# Reshaping a minibinder for catechol 2,3-dioxygenase

We began with a helical minibinder of 90 residues, its second helix lying across catechol 2,3-dioxygenase from Actinomadura madurae. Every structure and change in binding here was computed, not measured.

The starting design: GLTPEEQEAENQKTYGGNMRIAIRQAERALAQAARSGDEDEFEDVELMISMLLRLVKAEGAVKLLSPADTAAFQRQLRRLRRKLRRLRAQ

The target: MLTGVSHMGFTVADVRSAAAFYERLFGAPPDVRRIYDAPYTADQVGYPGARLDIAIFRIPGSDVRLELIQYLEPTGTPVDIETRNPGTAHLCLVTDDLAAEFARLASLGARPRSAAPVLITSGPNRGRHVAYFRDPQGLTIEIVEARHEERQ

Computed backbone of the complex, before any changes:
């Protein structure tokens, strides 16, 4: 029986650069920062001789982790990760102050997809604001305003 | 590459431009609410303007907007909020 979520993983072109951004975003260094190149690693990912340069972060307010992986061997081919393309993914983070986080993400070099936070005007999330960002690696981060009962 | 100071100046241009777009979006939303008379649409506009006022005053925005732009956007947004409240009260 599946009993929970351990982590969300993203493959990145440059884990050193990616980790620097997430360290600033989360306000803490990664819990794990190392190269994995043991025989079990190759078996796990299905690539003989695999060498993975990995950074793992705790996501603030959650037990779920963010895992950033650079394949040193085998190297991959960049793909178009525009959010409309099937198979892409994004990470949605909850904030108690969306205006502050919107401005902070922009100041850290993330690029918003909208001019300002977007108001949800229908459905169960009506009244909450959201925003999509592209991080410096091109990954999509979404931020969403906490529900009233989740804010204090 | 850009120096930190040059990057800050470029960010100010982009963020200010986005703020102008966002204010126009709120203005259009107000015109829509006024045409419909729908109280939910007026409430949506109230929430939009409130978010923009918080965004202009956010600590991170100090690096992204000049003091002159900050003051100008605040005046525009307060003027728009007053218009909203007048139309909503009719």
């Amino acid at each position: 029986m599946l009993t929970g979520v351990s982590h969300m993983g993203f493959t990145v072109a440059d884990v050193r650069s990616a980790a620097a951004f997430y360290e600033r975003l989360f306000g803490a260094p990664p819990d794990v920062r190392r190269i994995y190149d043991a025989p079990y690693t190759a078996d796990q990912v299905g690539y003989p001789g695999a060498r993975l340069d990995i950074a793992i972060f705790r996501i603030p307010g959650s037990d779920v982790r963010l895992e950033l992986i650079q394949y040193l061997e085998p190297t991959g081919t960049p793909v178009d990760i525009e959010t409309r393309n099937p198979g892409t993914a994004h990470l949605c983070l909850v904030t108690d102050d969306l205006a502050a986080e919107f401005a902070r993400l922009a100041s850290l070099g993330a690029r918003p997809r909208s001019a300002a936070p977007v108001l949800i005007t229908s459905g169960p999330n009506r009244g909450r604001h959201v925003a999509y960002f592209r991080d410096p690696q091109g990954l999509t981060i979404e931020i969403v305003e906490a529900r009233h009962e989740e804010r204090q | 590459g850009l120096t930190p100071e040059e990057q800050e100046a470029e960010n100010q241009k982009t963020y200010g431009g986005n703020m102008r777009i966002a204010i126009r979006q709120a203005e259009r939303a107000l015109a829509q609410a006024a045409r419909s008379g729908d109280e939910d649409e007026f409430e949506d506009v109230e929430l939009m303007i409130s978010m923009l006022l918080r965004l202009v005053k956010a600590e991170g925005a100090v690096k992204l907007l000049s003091p002159a732009d900050t003051a100008a956007f605040q005046r525009q947004l307060r003027r728009l909020r007053r218009k909203l409240r007048r139309l909503r009260a009719q």

The binder's Met51 nestled among target Leu98, Ala99, Pro117 and His129, and its Leu55 met target Ala99 and Phe102. Binder Asp44, Leu47 and Met48 gathered around target Leu119, while binder Asp44 and Arg54 formed salt bridges with target Arg126 and Glu145, respectively. The binder's first helix and a loop added flanking contacts.

## Round 1: p.Ile21Trp, p.Leu47Phe, p.Arg54Ile

Together, p.Ile21Trp, p.Leu47Phe and p.Arg54Ile made the modelled interaction much weaker. The binder sat differently: Trp21 moved from target Ala115 to the Ala106–Pro112 stretch, while Phe47 and Ile54 left target Leu119 and Glu145 for Ala20 and Arg16. No single substitution could be blamed.

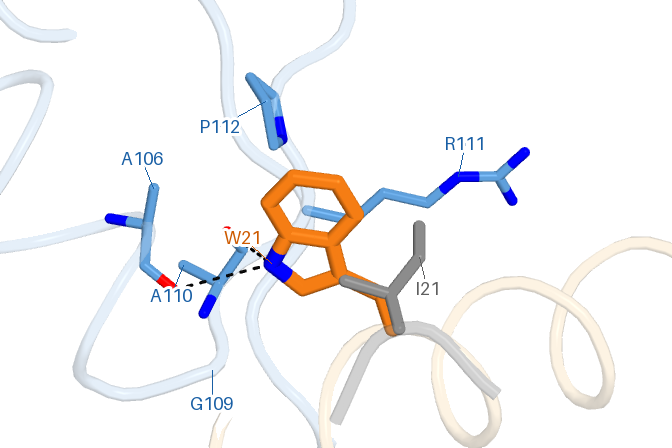
p.Ile21Trp near target Ala106, Ala110 and Pro112, with the old binder laid onto the new pose (old side chain gray, new orange, target residues blue). Only one of the repeated predictions is pictured each time, with dashes for its possible hydrogen bonds; the discussion ignores those that don't recur across predictions.

## Round 2: p.Met51Gln

The substitution p.Met51Gln was predicted to be deleterious. Glutamine hydrogen-bonded to target His129 and Glu145 but lost touch with Leu98. Those bonds probably did not repay the cost of placing an amide in a largely nonpolar pocket.

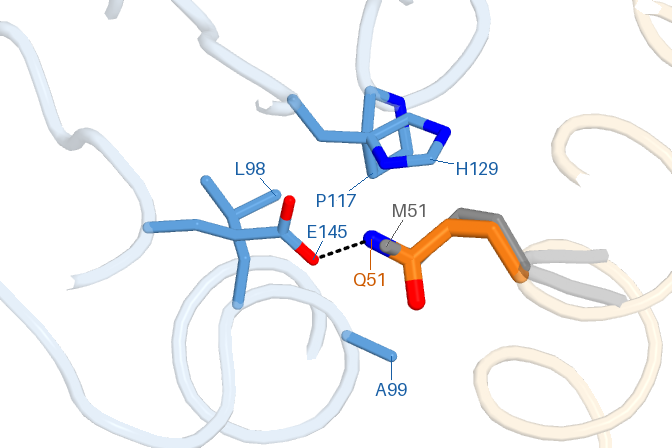
p.Met51Gln among target Leu98, His129 and Glu145.

## Round 3: p.Met51Lys

A large predicted loss followed p.Met51Lys. The binder could no longer be placed reliably, plausibly because the pocket that held methionine tolerated a charge poorly.

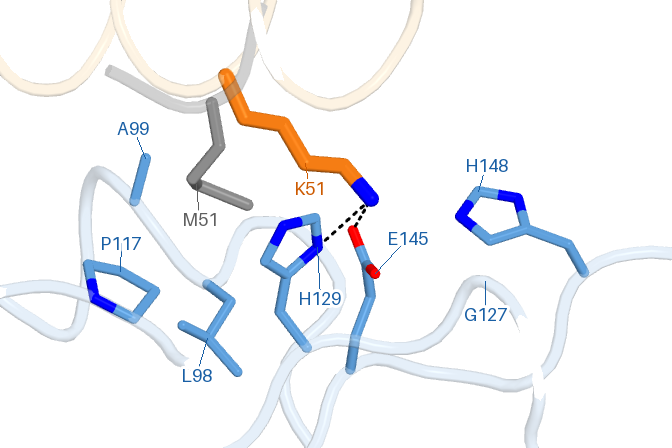
p.Met51Lys with target Leu98, Pro117, His129 and Glu145.

## Round 4: p.Asp44Tyr

With p.Asp44Tyr, the modelled interaction got weaker. Tyrosine stayed against target Leu119 and Thr121 and hydrogen-bonded to Arg126 and the Thr121 backbone, but being uncharged, it gave up the salt bridge. Binder Asp40 also lost its hydrogen bond to target Arg126, and binder Met48 left Leu119.

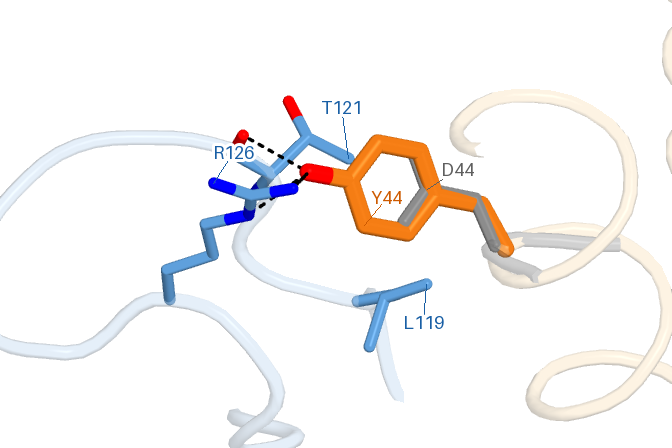
p.Asp44Tyr beside target Leu119, Thr121 and Arg126.

## Round 5: p.Leu47Met, p.Met48Glu, p.Met51Ile

Combining p.Leu47Met, p.Met48Glu and p.Met51Ile was expected to hurt. Binder Met47 and Glu48 still met target Leu119, and Met47 added target Gly127, but Ile51 missed target Ala99. Branched isoleucine may have fitted less well, though its effect was not isolated.

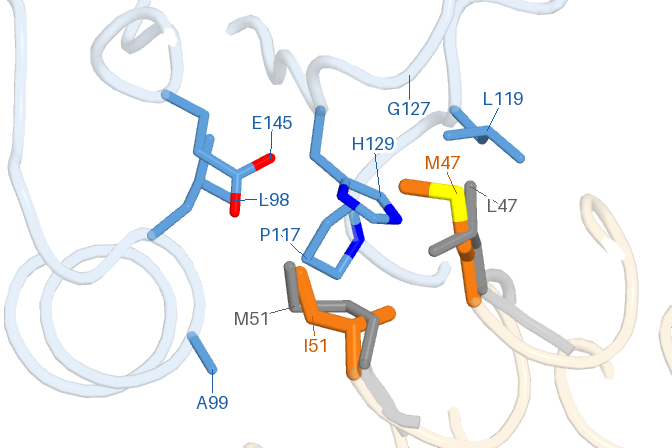
p.Met51Ile and p.Leu47Met with target Ala99, Leu119 and Gly127.

## Round 6: p.Asp44Glu, p.Met51His, p.Leu55Trp

The trio p.Asp44Glu, p.Met51His and p.Leu55Trp was predicted to diminish binding sharply. All lay on the second helix's contact face, and no dependable pose emerged. Rings replacing the central methionine and leucine might have crowded the interface.

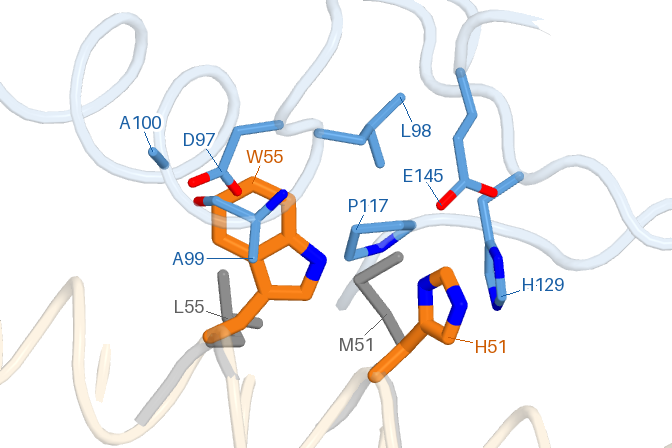
p.Met51His and p.Leu55Trp, laid onto the earlier pose, near target Ala99, Pro117 and His129.

## Round 7: p.Tyr15Glu, p.Ile21Phe, p.Leu55Met

As a set, p.Tyr15Glu, p.Ile21Phe and p.Leu55Met were predicted to be neutral. Binder position 15 let go of target Phe102, position 21 kept target Ala115, and position 55 added target Pro117. Gain and loss may have cancelled, and the set was not kept.

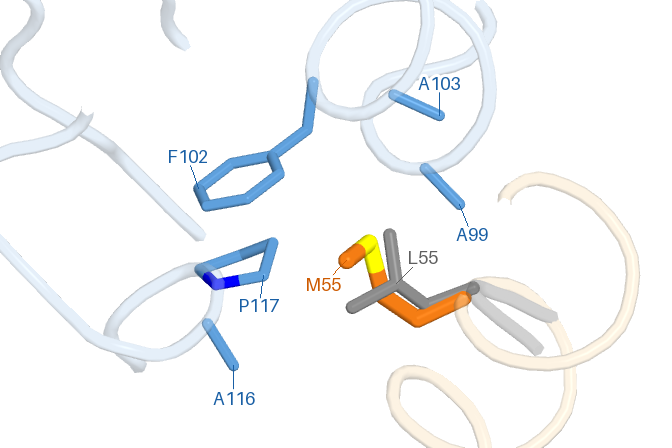
p.Leu55Met among target Ala99, Phe102 and Pro117.

## Round 8: p.Ala22Pro, p.Met48Leu, p.Ala61Thr

Next, p.Ala22Pro, p.Met48Leu and p.Ala61Thr gave a predicted loss. Binder Pro22 and Leu55 settled against target Ala116, Leu48 kept target Leu119, and Thr61 merely grazed target Ala103, which binder Leu64 released. These contacts explained little, although proline could have strained the first helix.

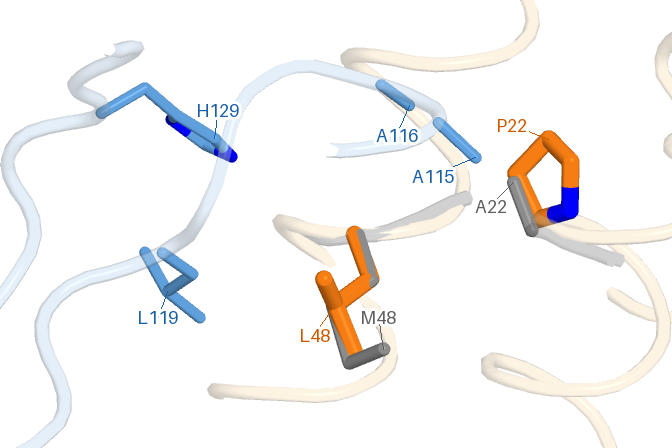
p.Met48Leu and p.Ala22Pro with target Ala116 and Leu119.

## Round 9: p.Asp40Asn

Predicted binding was essentially unchanged by p.Asp40Asn. The backbone hydrogen bond with target Arg126 survived, suggesting that this position's charge was dispensable.

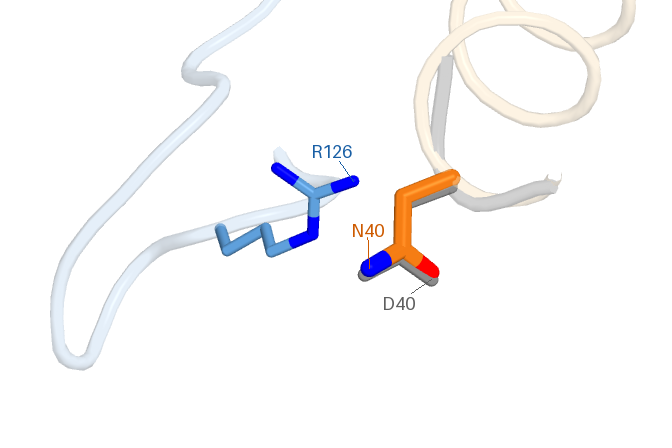
p.Asp40Asn beside target Arg126.

## Round 10: p.Asp40Gln

The substitution p.Asp40Gln was also predicted to be neutral. Glutamine lay against target Arg126 and hydrogen-bonded to it, while binder Asp44 slipped off target Thr121. Neither amide was carried forward.

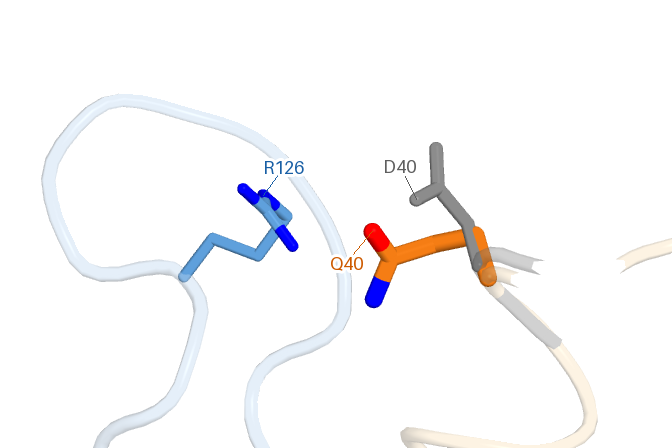
p.Asp40Gln beside target Arg126.

## Round 11: p.Leu47Glu

After p.Leu47Glu, the modelled interaction was about as strong as before. Glutamate still touched target Leu119, presumably through its methylene groups, and binder Arg54 gained a salt bridge to target Asp97. The running best retained leucine.

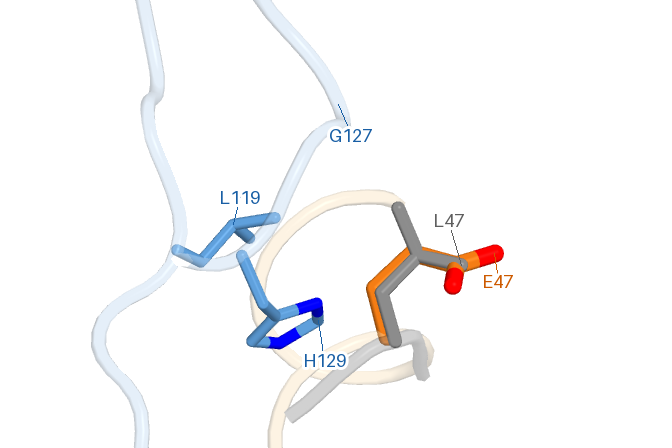
p.Leu47Glu near target Leu119, Gly127 and His129.

## Round 12: p.Met51Ser

Introducing p.Met51Ser was expected to hurt badly. No trustworthy placement remained; small, polar serine probably left methionine's pocket unfilled. The starting design was still the running best.

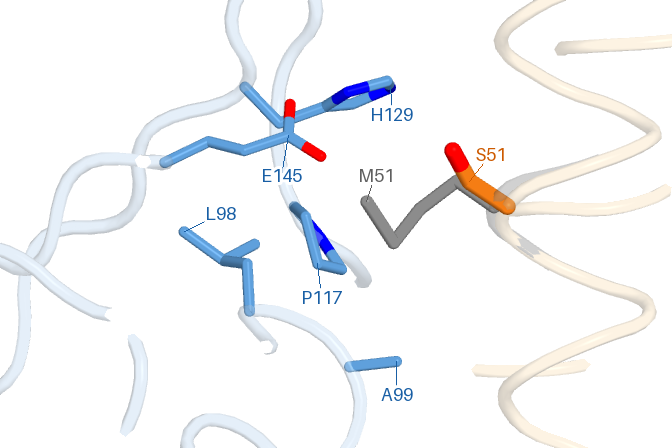
p.Met51Ser, laid onto the earlier pose, among target Leu98, Pro117 and His129.

## Round 13: p.Glu39Asp, p.Leu84Phe

Pairing p.Glu39Asp with p.Leu84Phe was predicted to be beneficial, and this became the running best. Neither position, in the second and third helices respectively, touched the target steadily before or after. Elsewhere, binder Tyr15 gained target Pro112, and binder Leu64 traded target Ala103 for Ala106. The contacts offered no direct explanation.

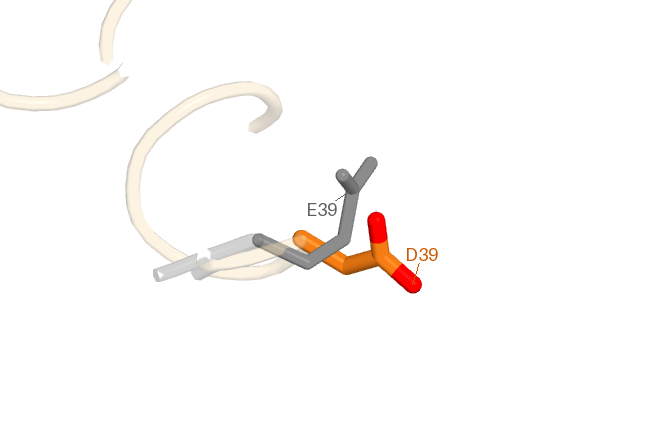
p.Glu39Asp, with no target residue close enough to draw.

## Round 14: p.Asp44Glu, p.Leu52Ser, p.Ala61Gly

Adding p.Asp44Glu, p.Leu52Ser and p.Ala61Gly made the modelled interaction stronger, and all were kept. Binder Glu44 held target Leu119 and Thr121 without the Arg126 salt bridge, and binder Asp40 and Met48 lost contacts too. Ser52 and Gly61 shed marginal contacts, while binder Leu55 reached target Ala116 and binder Glu59 and Val62 reached target Ala103. Perhaps the smaller side chains let the helix settle closer.

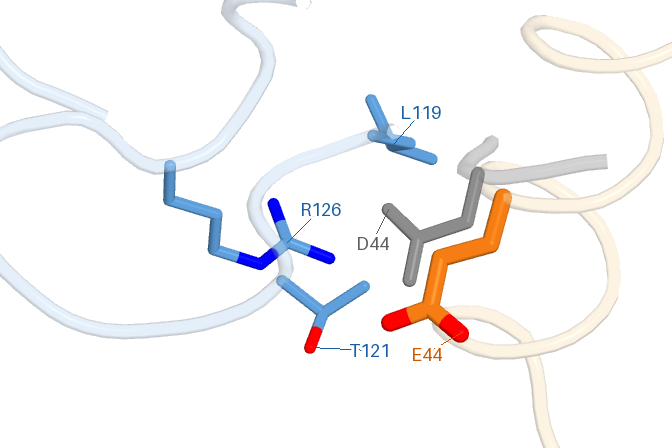
p.Asp44Glu beside target Leu119, Thr121 and Arg126.

## Round 15: p.Glu59Met

On its own, p.Glu59Met was predicted to boost binding, so it joined the running best. Like glutamate, methionine rested on target Ala103, whose methyl group probably suited a nonpolar partner better. Binder Leu55 gained target Pro117, and binder Arg54 bridged to target Asp97 while nearing the target's like-charged Arg151.

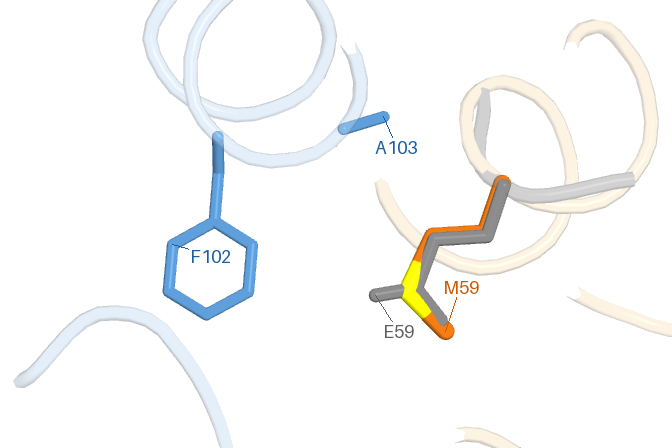
p.Glu59Met with target Phe102 and Ala103.

## Round 16: p.Leu55Arg

The substitution p.Leu55Arg was predicted to be strongly deleterious. Leucine had covered target Ala99, Phe102, Ala116 and Pro117; with arginine, the binder found no reliable pose. That nonpolar patch likely could not accommodate a long, charged side chain.

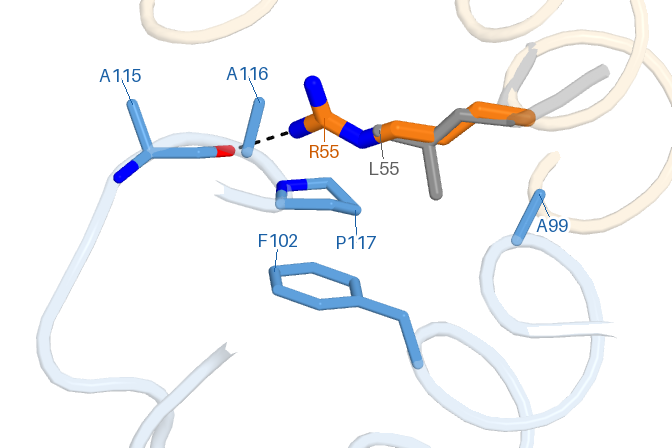
p.Leu55Arg among target Ala99, Phe102, Ala116 and Pro117.

## Round 17: p.Ala58Leu

With p.Ala58Leu came a predicted loss. Leucine kept target Ala99 and added Ala100, but despite some new peripheral contacts, binder Arg54 lost its bridge to target Glu145 and binder Leu55 left target Ala116. The extra bulk may have nudged the second helix aside.

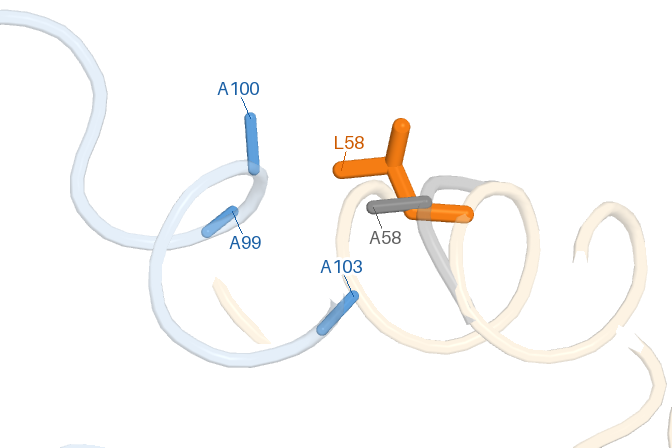
p.Ala58Leu near target Ala99, Ala100 and Ala103.

## Round 18: p.Met51Ser

Tried again, now on the updated running best, p.Met51Ser was predicted to diminish binding. This time a pose persisted, but serine touched only target His129, and binder Arg54 lost its bridges to target Asp97 and Glu145. The remodelled interface apparently cushioned the loss of methionine without making up for it.

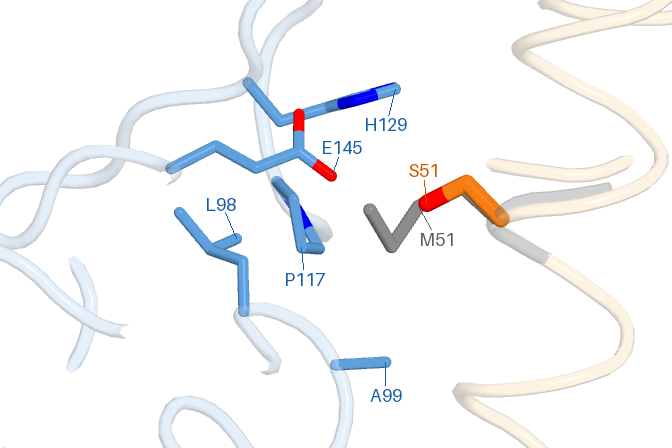
p.Met51Ser among target Leu98, Pro117, His129 and Glu145.

## The final design and what the predictions favored

The design from round 15 was the overall best, with a confidently modelled interface and a large predicted gain over the start. It carried p.Glu39Asp, p.Asp44Glu, p.Leu52Ser, p.Glu59Met, p.Ala61Gly and p.Leu84Phe.

Its sequence: GLTPEEQEAENQKTYGGNMRIAIRQAERALAQAARSGDDDEFEEVELMISMSLRLVKAMGGVKLLSPADTAAFQRQLRRLRRKFRRLRAQ

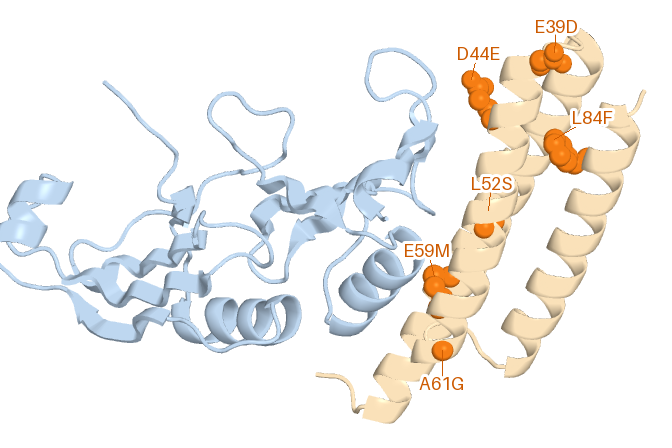
The final complex, target pale blue and binder pale orange, with side chains that differ from the start as orange spheres.

So what did this target want? Above all, the predictions favored a nonpolar core on the binder's second helix: long, flexible Met51 in the pocket of target Leu98, Ala99, Pro117 and His129, and leucine, or possibly methionine, at 55 beside target Phe102. Further along, they preferred small Ala58 against target Ala99 and nonpolar Met59 against target Ala103, backed by binder Val62 and Leu64.

Around that core, they favored complementary charges. In the final model, binder Arg54 paired with target Asp97 and Glu145, and binder Asp40, Glu43 and Glu44 all paired with target Arg126, although position 40 had tolerated amides, just as 47 had tolerated glutamate.

The predictions argued against polar or charged residues at binder position 51, arginine at 55, added bulk at 58 and tyrosine at 44. Extra hydrogen bonds brought no predicted gain where they displaced nonpolar packing or a salt bridge.